Engineer: The target is a DUF3969 family protein from Bacillota, possibly a single domain of it: MEINISISGKSESERLVSIIQLGLLSALEKQIISIEEAEGYLFNPLTVSKLEMYGLSEEVIDIIREGCELEDIQSLMPEKLLPNIIRIKEQILSNISIIQSPEPPTEKIIK

The starting design is a 70-residue minibinder: SSNMTREELLERIAKLLWKLDRVAKTVAYNTEKHAKGEGLSKETFKEVMEDQAILAETHSKQLKETIEQL

This is the structural model for those sequences.
């Protein structure tokens, strides 16, 4: 089964990506998903490359880079994993608060 | 340790180079924000930079060890 998700517009894309980032970090914080699963969804080098190509802001892309870092933090500095997840979540919330909300009506993202 | 193929070693090298590039970009981003009086608090900035130094050292050591296996 395949689900197609699409979004158009820079602010709309930045907001949606940021919301997805927040969901993944929240699930990681509660240990509901593994770091490997989050890497499979979003926190990987391909995502960074694609978002750079689409011209999303460095604030949004930096969050992806920090998500990619969590694997190494867990391995080398496991006591810093939870504090880093919490810090990154706060930064995501800050990013969302400054991104312009989309104008209604917005086309539905599930296609 | 297990014997890695040449392809596996090259893939690991590429991954380690990407991680070093990521460290450089994280440092550049946060340093720019800090110089503008924006971004992380002074204490958090220091902690993040110290962590980046540990990651860079670790990735560089692993890169050298992986190249030596080629």
């Amino acid at each position: 089964m395949e689900i197609n998700i699409s979004i158009s517009g820079k602010s709309e894309s930045e907001r949606l990506v940021s919301i997805i980032q927040l969901g993944l970090l929240s699930a990681l914080e509660k240990q509901i998903i593994s770091i490997e699963e989050a890497e499979g969804y979003l926190f990987n080098p391909l995502t960074v490359s694609k978002l750079e190509m689409y011209g999303l802001s460095e604030e949004v892309i930096d969050i992806i880079r920090e998500g990619c870092e969590l694997e190494d933090i867990q391995s080398l500095m496991p006591e810093k994993l939870l504090p880093n997840i919490i810090r990154i979540k706060e930064q995501i919330l800050s990013n969302i608060s400054i991104i312009q909300s989309p104008e209604p009506p917005t086309e539905k993202i599930i296609k | 340790s297990s014997n890695m193929t040449r392809e596996e070693l090259l893939e690991r090298i590429a991954k380690l180079l990407w991680k070093l590039d990521r460290v450089a970009k994280t440092v550049a981003y946060n340093t720019e924000k800090h110089a503008k009086g924006e971004g992380l608090s002074k204490e958090t900035f220091k902690e993040v930079m110290e962590d980046q130094a540990i990651l860079a050292e670790t990735h560089s050591k692993q890169l050298k060890e992986t190249i030596e296996q080629l």

How does it sit?

Analyst: Every structure and outcome here is a prediction, with no measured affinity behind it. Two binder helices lie against a helical, largely acidic surface. On helix 1, Trp18 rests on the target's Pro45, Val48 and Cys68, while Lys19, Arg22, Lys25 and Lys33 form salt bridges. Helix 2 covers the target's Glu69, Asp72, Leu76 and Met77 and reaches Lys80 and Arg87.

Engineer: What do L55S and T58R do? Leu55 touches the target's Glu69, Asp72 and Met77, and Thr58 its Leu76.

Analyst: The predicted effect is strongly negative, and the binder cannot be placed reliably. Serine may leave a gap, or arginine may crowd Leu76; this design cannot separate the two.

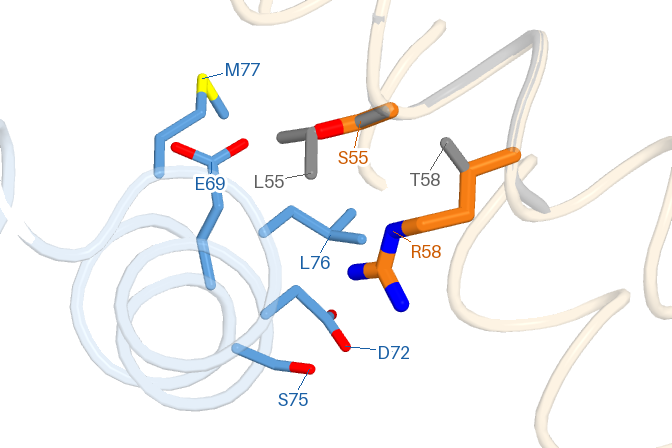
L55S and T58R laid onto the starting pose, with old side chains gray, new ones orange, and target residues including Glu69, Asp72, Leu76 and Met77 blue. Dashes in these pictures mark polar contacts in a single prediction; a bond that most other predictions lack is treated as absent in the text.

Engineer: And V48A with I54W? The binder's Val48 meets the target's Arg87, and Ile54 its Met77.

Analyst: That design ranks far lower than the start. Both new residues keep those partners, and elsewhere the binder gains some contacts while Asp51 stops packing against target Lys80. The contacts don't explain so large a drop.

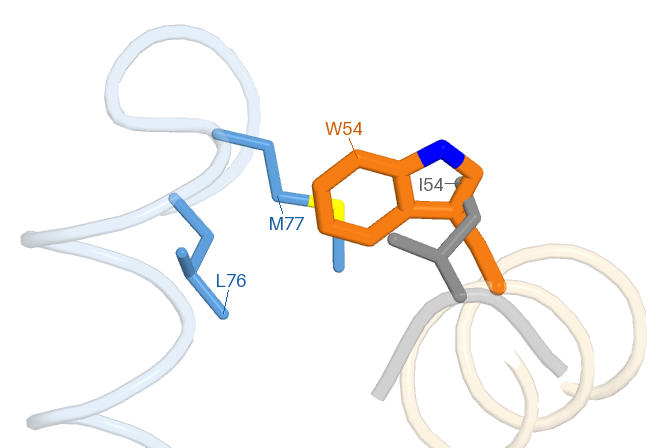
I54W beside the target's Leu76 and Met77.

Engineer: Consider R22E, K25T and H59G. Arg22 lies along the target's Arg65, Cys68 and Glu69 and pairs with Asp72. Lys25 pairs with target Glu52, and His59 touches Asp72.

Analyst: They are predicted to impair binding severely, and no dependable pose emerges. Removing two positive charges and adding a negative one probably suits this acidic surface poorly, though no single edit can be blamed.

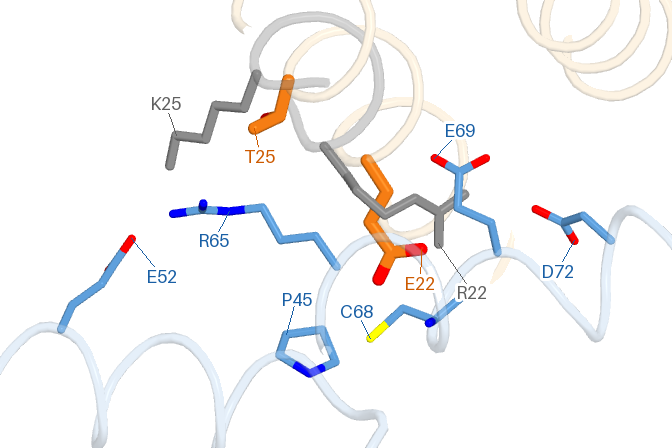
R22E and K25T near the target's Glu52, Arg65, Cys68, Glu69 and Asp72.

Engineer: What about N30H, on helix 1? Asn30 has no lasting contact with the target.

Analyst: It ranks higher and becomes the baseline, the design that edits now build on. His30 hydrogen-bonds to the target's Glu66, and binder Thr26 now meets target Asp62 and Glu66. Histidine's longer reach probably lets it engage the acid.

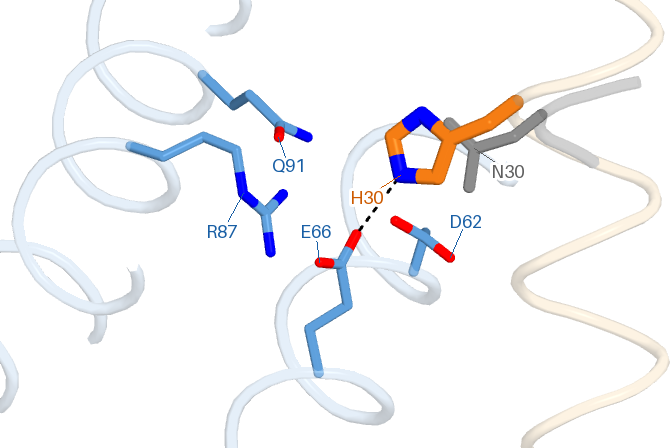
N30H with the target's Asp62, Glu66, Arg87 and Gln91.

Engineer: How do D51E and T58A fare on helix 2? Asp51 touches the target's Met77 and forms a salt bridge with Lys80; Thr58 sits against its Leu76.

Analyst: The predicted effect is positive, so both join the baseline. Glu51 keeps Met77 and trades Lys80 for a hydrogen bond to target Asn84, while Ala58 stays on Leu76. Binder Lys19 gains a salt bridge to target Glu71. Either glutamate's reach or alanine's liking for helices could be responsible.

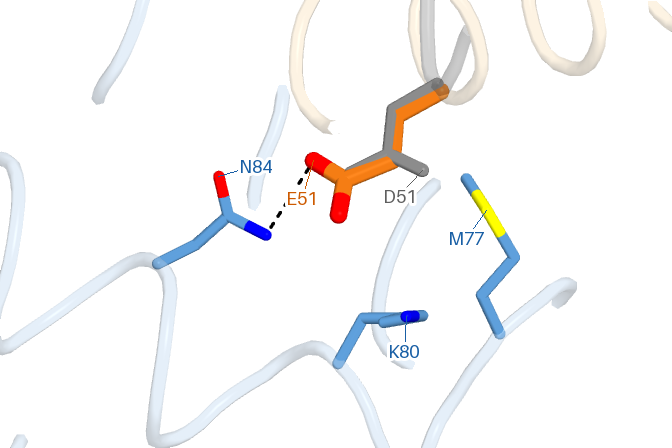
D51E among the target's Met77, Lys80 and Asn84.

Engineer: Take H30Y, L40T and H59R. His30 bonds to target Glu66, Leu40 in the binder's loop leans on target Arg87, and His59 on target Asp72.

Analyst: This ranks far below the baseline. The binder shifts: Tyr30 bonds to Arg87, Thr40 loses hold, and Arg59 pairs with target Glu69 and Asp72. The new bonds may come at the expense of the overall fit.

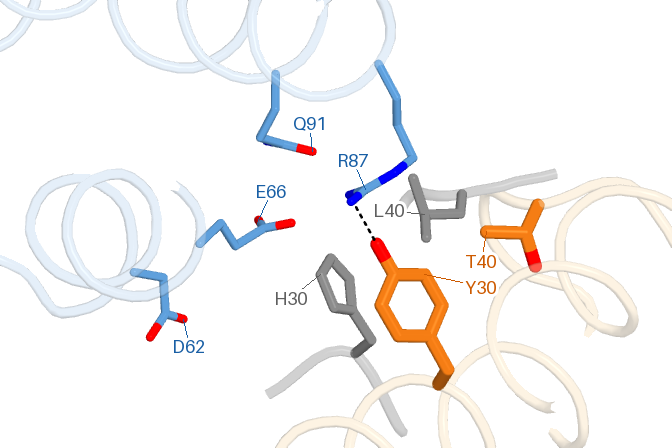
H30Y and L40T near the target's Asp62, Glu66, Arg87 and Gln91.

Engineer: And I54R alone, where isoleucine lies against the target's Met77?

Analyst: The predicted effect is about neutral. Arg54 still touches Met77, so its long hydrocarbon stem may stand in for isoleucine. The baseline keeps Ile54.

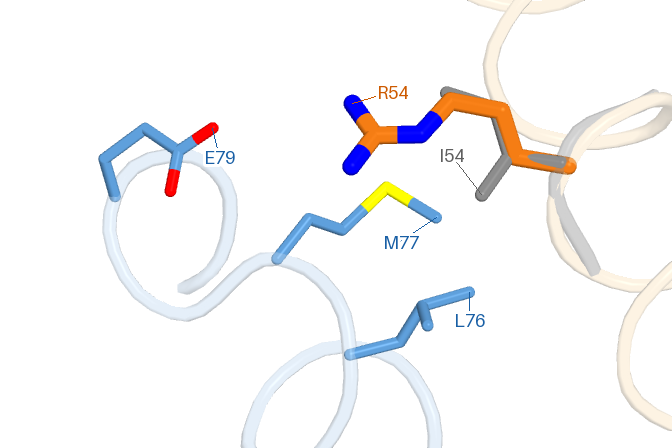
I54R beside the target's Leu76, Met77 and Glu79.

Engineer: W18F changes the ring that covers the target's Pro45, Val48 and Cys68. What happens?

Analyst: The ranking hardly moves, and Trp18 stays. Phenylalanine reaches only Pro45, and binder Lys19 and Lys25 lose their salt bridges to target Glu71 and Glu52. A smaller aromatic ring seems sufficient despite those losses.

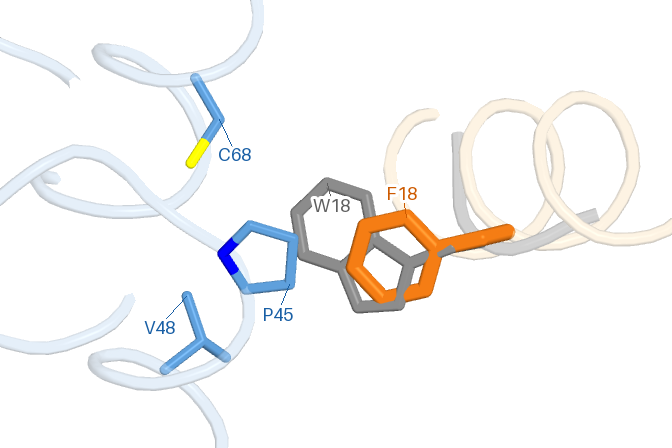
W18F against the target's Pro45, Val48 and Cys68.

Engineer: What of Y29L with Q52M? Tyr29 spans the target's Glu58, Glu59 and Asp62, and binder Gln52 hydrogen-bonds to target Glu69.

Analyst: The pair is predicted to impair binding greatly. Leu29 retains only Asp62, and Met52 touches Glu69 without the hydrogen bond. Losing the ring's broad surface is a plausible cause, but neither edit is isolated.

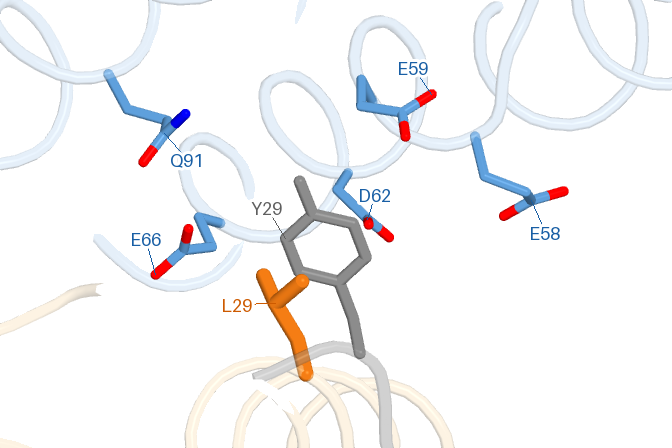
Y29L facing the target's Glu58, Glu59 and Asp62.

Engineer: How about L55D by itself? That leucine sits among the target's Glu69, Asp72 and Met77.

Analyst: It ranks far lower, with no trustworthy placement of the binder. Aspartate would bring a negative charge between two acids and remove nonpolar contact with methionine, and both probably hurt.

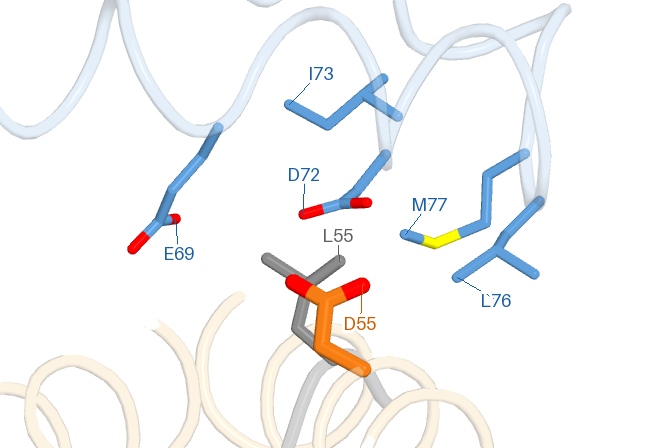
L55D with the target's Glu69, Asp72, Ile73, Leu76 and Met77.

Engineer: And K25F? Lys25 pairs with the target's Glu52, but also lies against its positively charged Arg65.

Analyst: The predicted effect is large and negative. Phe25 contacts target Glu58 and Arg65 without a salt bridge, and binder Tyr29 loses Glu58. Since W18F loses the same bridge at little cost, the bulky ring may be disturbing its neighbours.

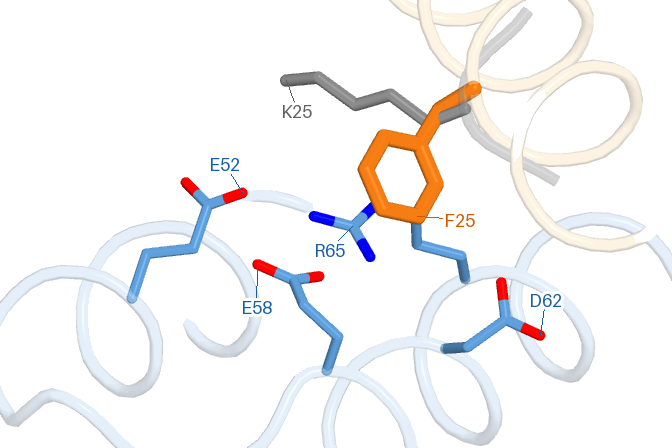
K25F among the target's Glu52, Glu58, Asp62 and Arg65.

Engineer: Suppose R22L, H30N and E51V come together. In the baseline, Arg22 touches target Arg65 and pairs with Glu69, His30 bonds to target Glu66, and Glu51 meets target Met77 and Asn84.

Analyst: The design ranks about level, so the baseline stands. Leu22 lies on the target's Arg65 and Cys68, Val51 on its Ile73 and Met77, and Asn30 only grazes its Asp62. New nonpolar packing may offset the lost polar bonds.

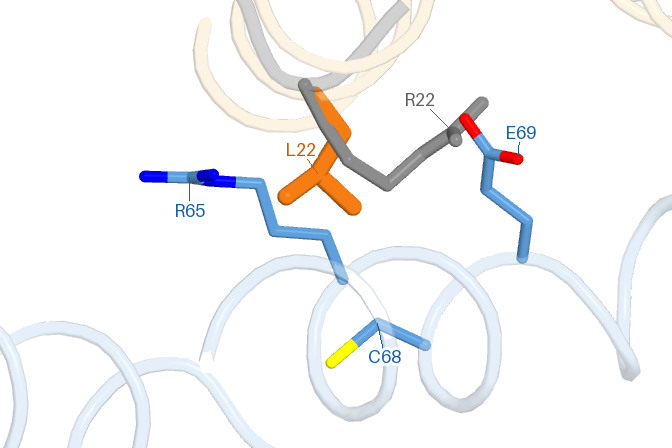
R22L beside the target's Arg65, Cys68 and Glu69.

Engineer: What do E51A and Q52R do? Glu51 has those Met77 and Asn84 contacts, and Gln52 bonds to target Glu69.

Analyst: They are predicted to impair binding. Ala51 keeps only Met77. Arg52 forms salt bridges with the target's Glu66 and Glu69 but comes close to its Arg87. That repulsion, or the lost Asn84 bond, may outweigh the new pairs.

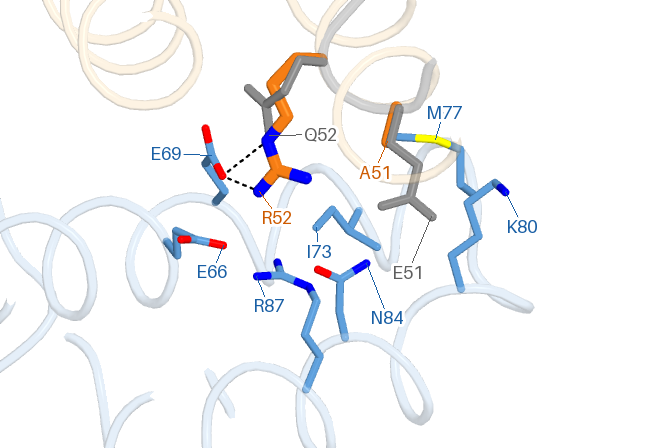
Q52R and E51A near the target's Glu66, Glu69, Met77, Asn84 and Arg87.

Engineer: And A58S, where alanine rests on the target's Leu76?

Analyst: Predicted binding is essentially unchanged, and Ala58 stays. Serine keeps the contact, which suggests there is room for a small hydroxyl group.

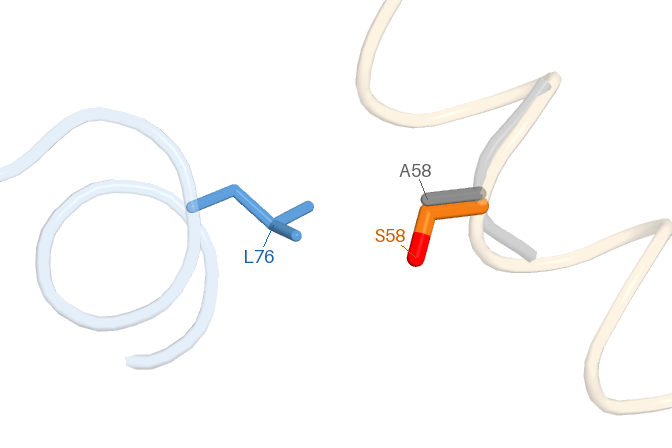
A58S next to the target's Leu76.

Engineer: How does H30K with V48Q compare? His30 bonds to target Glu66, and the binder's Val48 touches target Arg87.

Analyst: It ranks alongside the baseline and is not carried forward. Lys30 pairs with target Asp62 and Glu66, and Gln48 bonds to target Asn84 and Arg87. However, Lys30 nears the like-charged Arg87, which loses contact with binder Leu40 and Thr44. Gains and losses may cancel.

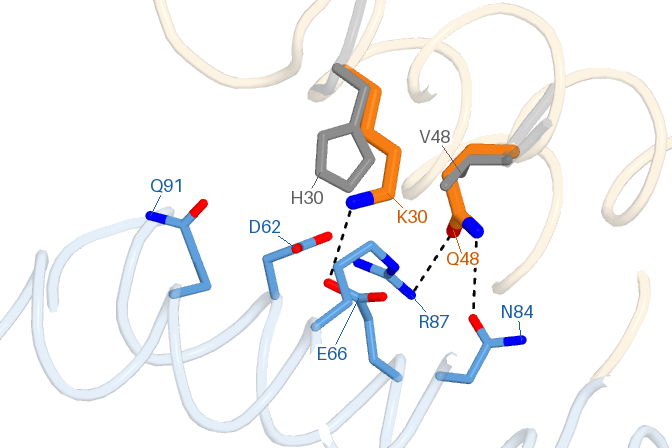
H30K and V48Q with the target's Asp62, Glu66, Asn84 and Arg87.

Engineer: What about L40D and L55K? Leu40 leans on the target's Arg87, and Leu55 on its Glu69, Asp72 and Met77.

Analyst: The predicted effect is heavily negative. The binder moves, and Asp40 finds no stable partner. Lys55 pairs with Glu69 and still touches Met77, but no longer Asp72. Complementary charge seems a poor substitute for leucine's shape at one or both sites.

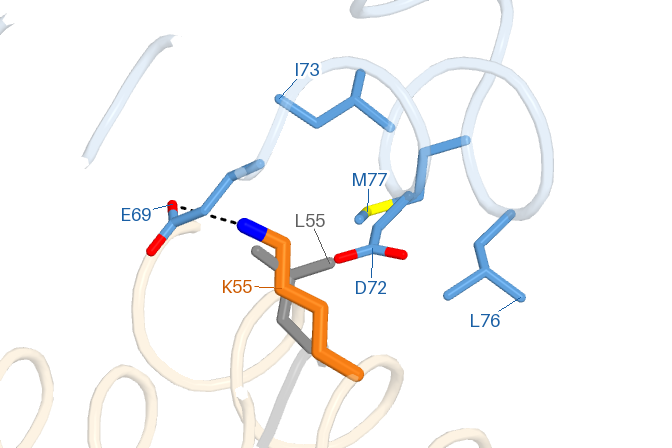
L55K among the target's Glu69, Asp72, Ile73, Leu76 and Met77.

Engineer: Consider T26I, Y29F and Q52E. Thr26 touches the target's Glu66, Tyr29 covers its Glu58, Glu59 and Asp62, and Gln52 bonds to its Glu69.

Analyst: Together they are predicted to improve binding, and all enter the baseline. Ile26 spreads across target Arg65, Glu66 and Glu69, and Phe29 keeps tyrosine's partners. The binder's Glu52 loses the hydrogen bond and sits near the like-charged Glu69. Isoleucine's wider packing may pay for that, though the credit cannot be divided.

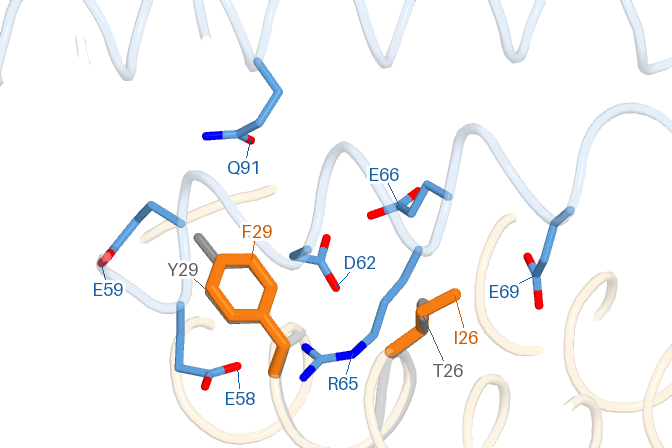
Y29F and T26I along the target's Glu58, Glu59, Asp62, Arg65, Glu66 and Glu69.

Engineer: Which design is best overall?

Analyst: That one, which ranks far higher than the start and has a confidently predicted interface. It carries T26I, Y29F, N30H, D51E, Q52E and T58A: SSNMTREELLERIAKLLWKLDRVAKIVAFHTEKHAKGEGLSKETFKEVMEEEAILAEAHSKQLKETIEQL

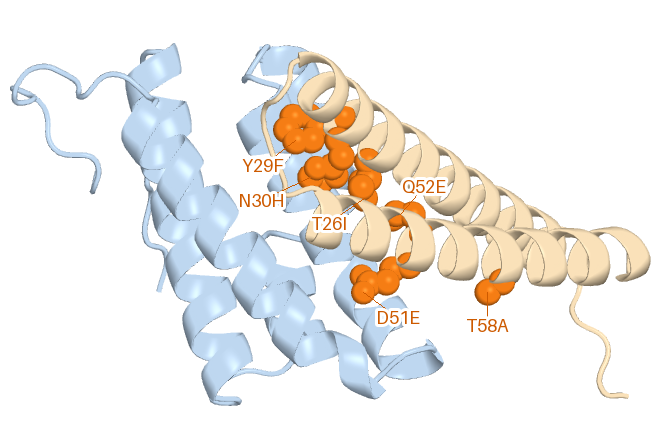
The whole final complex, with the target pale blue, the binder pale orange, and side chains that differ from the start as orange spheres.

Engineer: So what does this target want from a binder?

Analyst: The predictions favor nonpolar packing even across its charged surface. On helix 1, that means an aromatic ring at 18 over target Pro45, and probably isoleucine at 26 and a ring at 29 along the acidic helix. Histidine at 30, bonding to target Glu66, is the one gain traced to a single edit. Positive residues at 19, 22, 25 and 33 supply salt bridges, although leucine at 22 is tolerated in one combination.

On helix 2, they favor leucine at 55 against target Glu69, Asp72 and Met77, since every design replacing it ranks far lower. Glutamate at 51 with a small residue at 58 also suits, while binder Leu40, Thr44 and Val48 cover target Arg87.

They argue against aspartate at 55 and phenylalanine at 25 and, less directly, against stripping helix 1 of positive charge or making position 40 polar. Extra salt bridges do not reliably raise predicted affinity, particularly when they accompany a shifted pose or a positive charge beside the target's Arg87.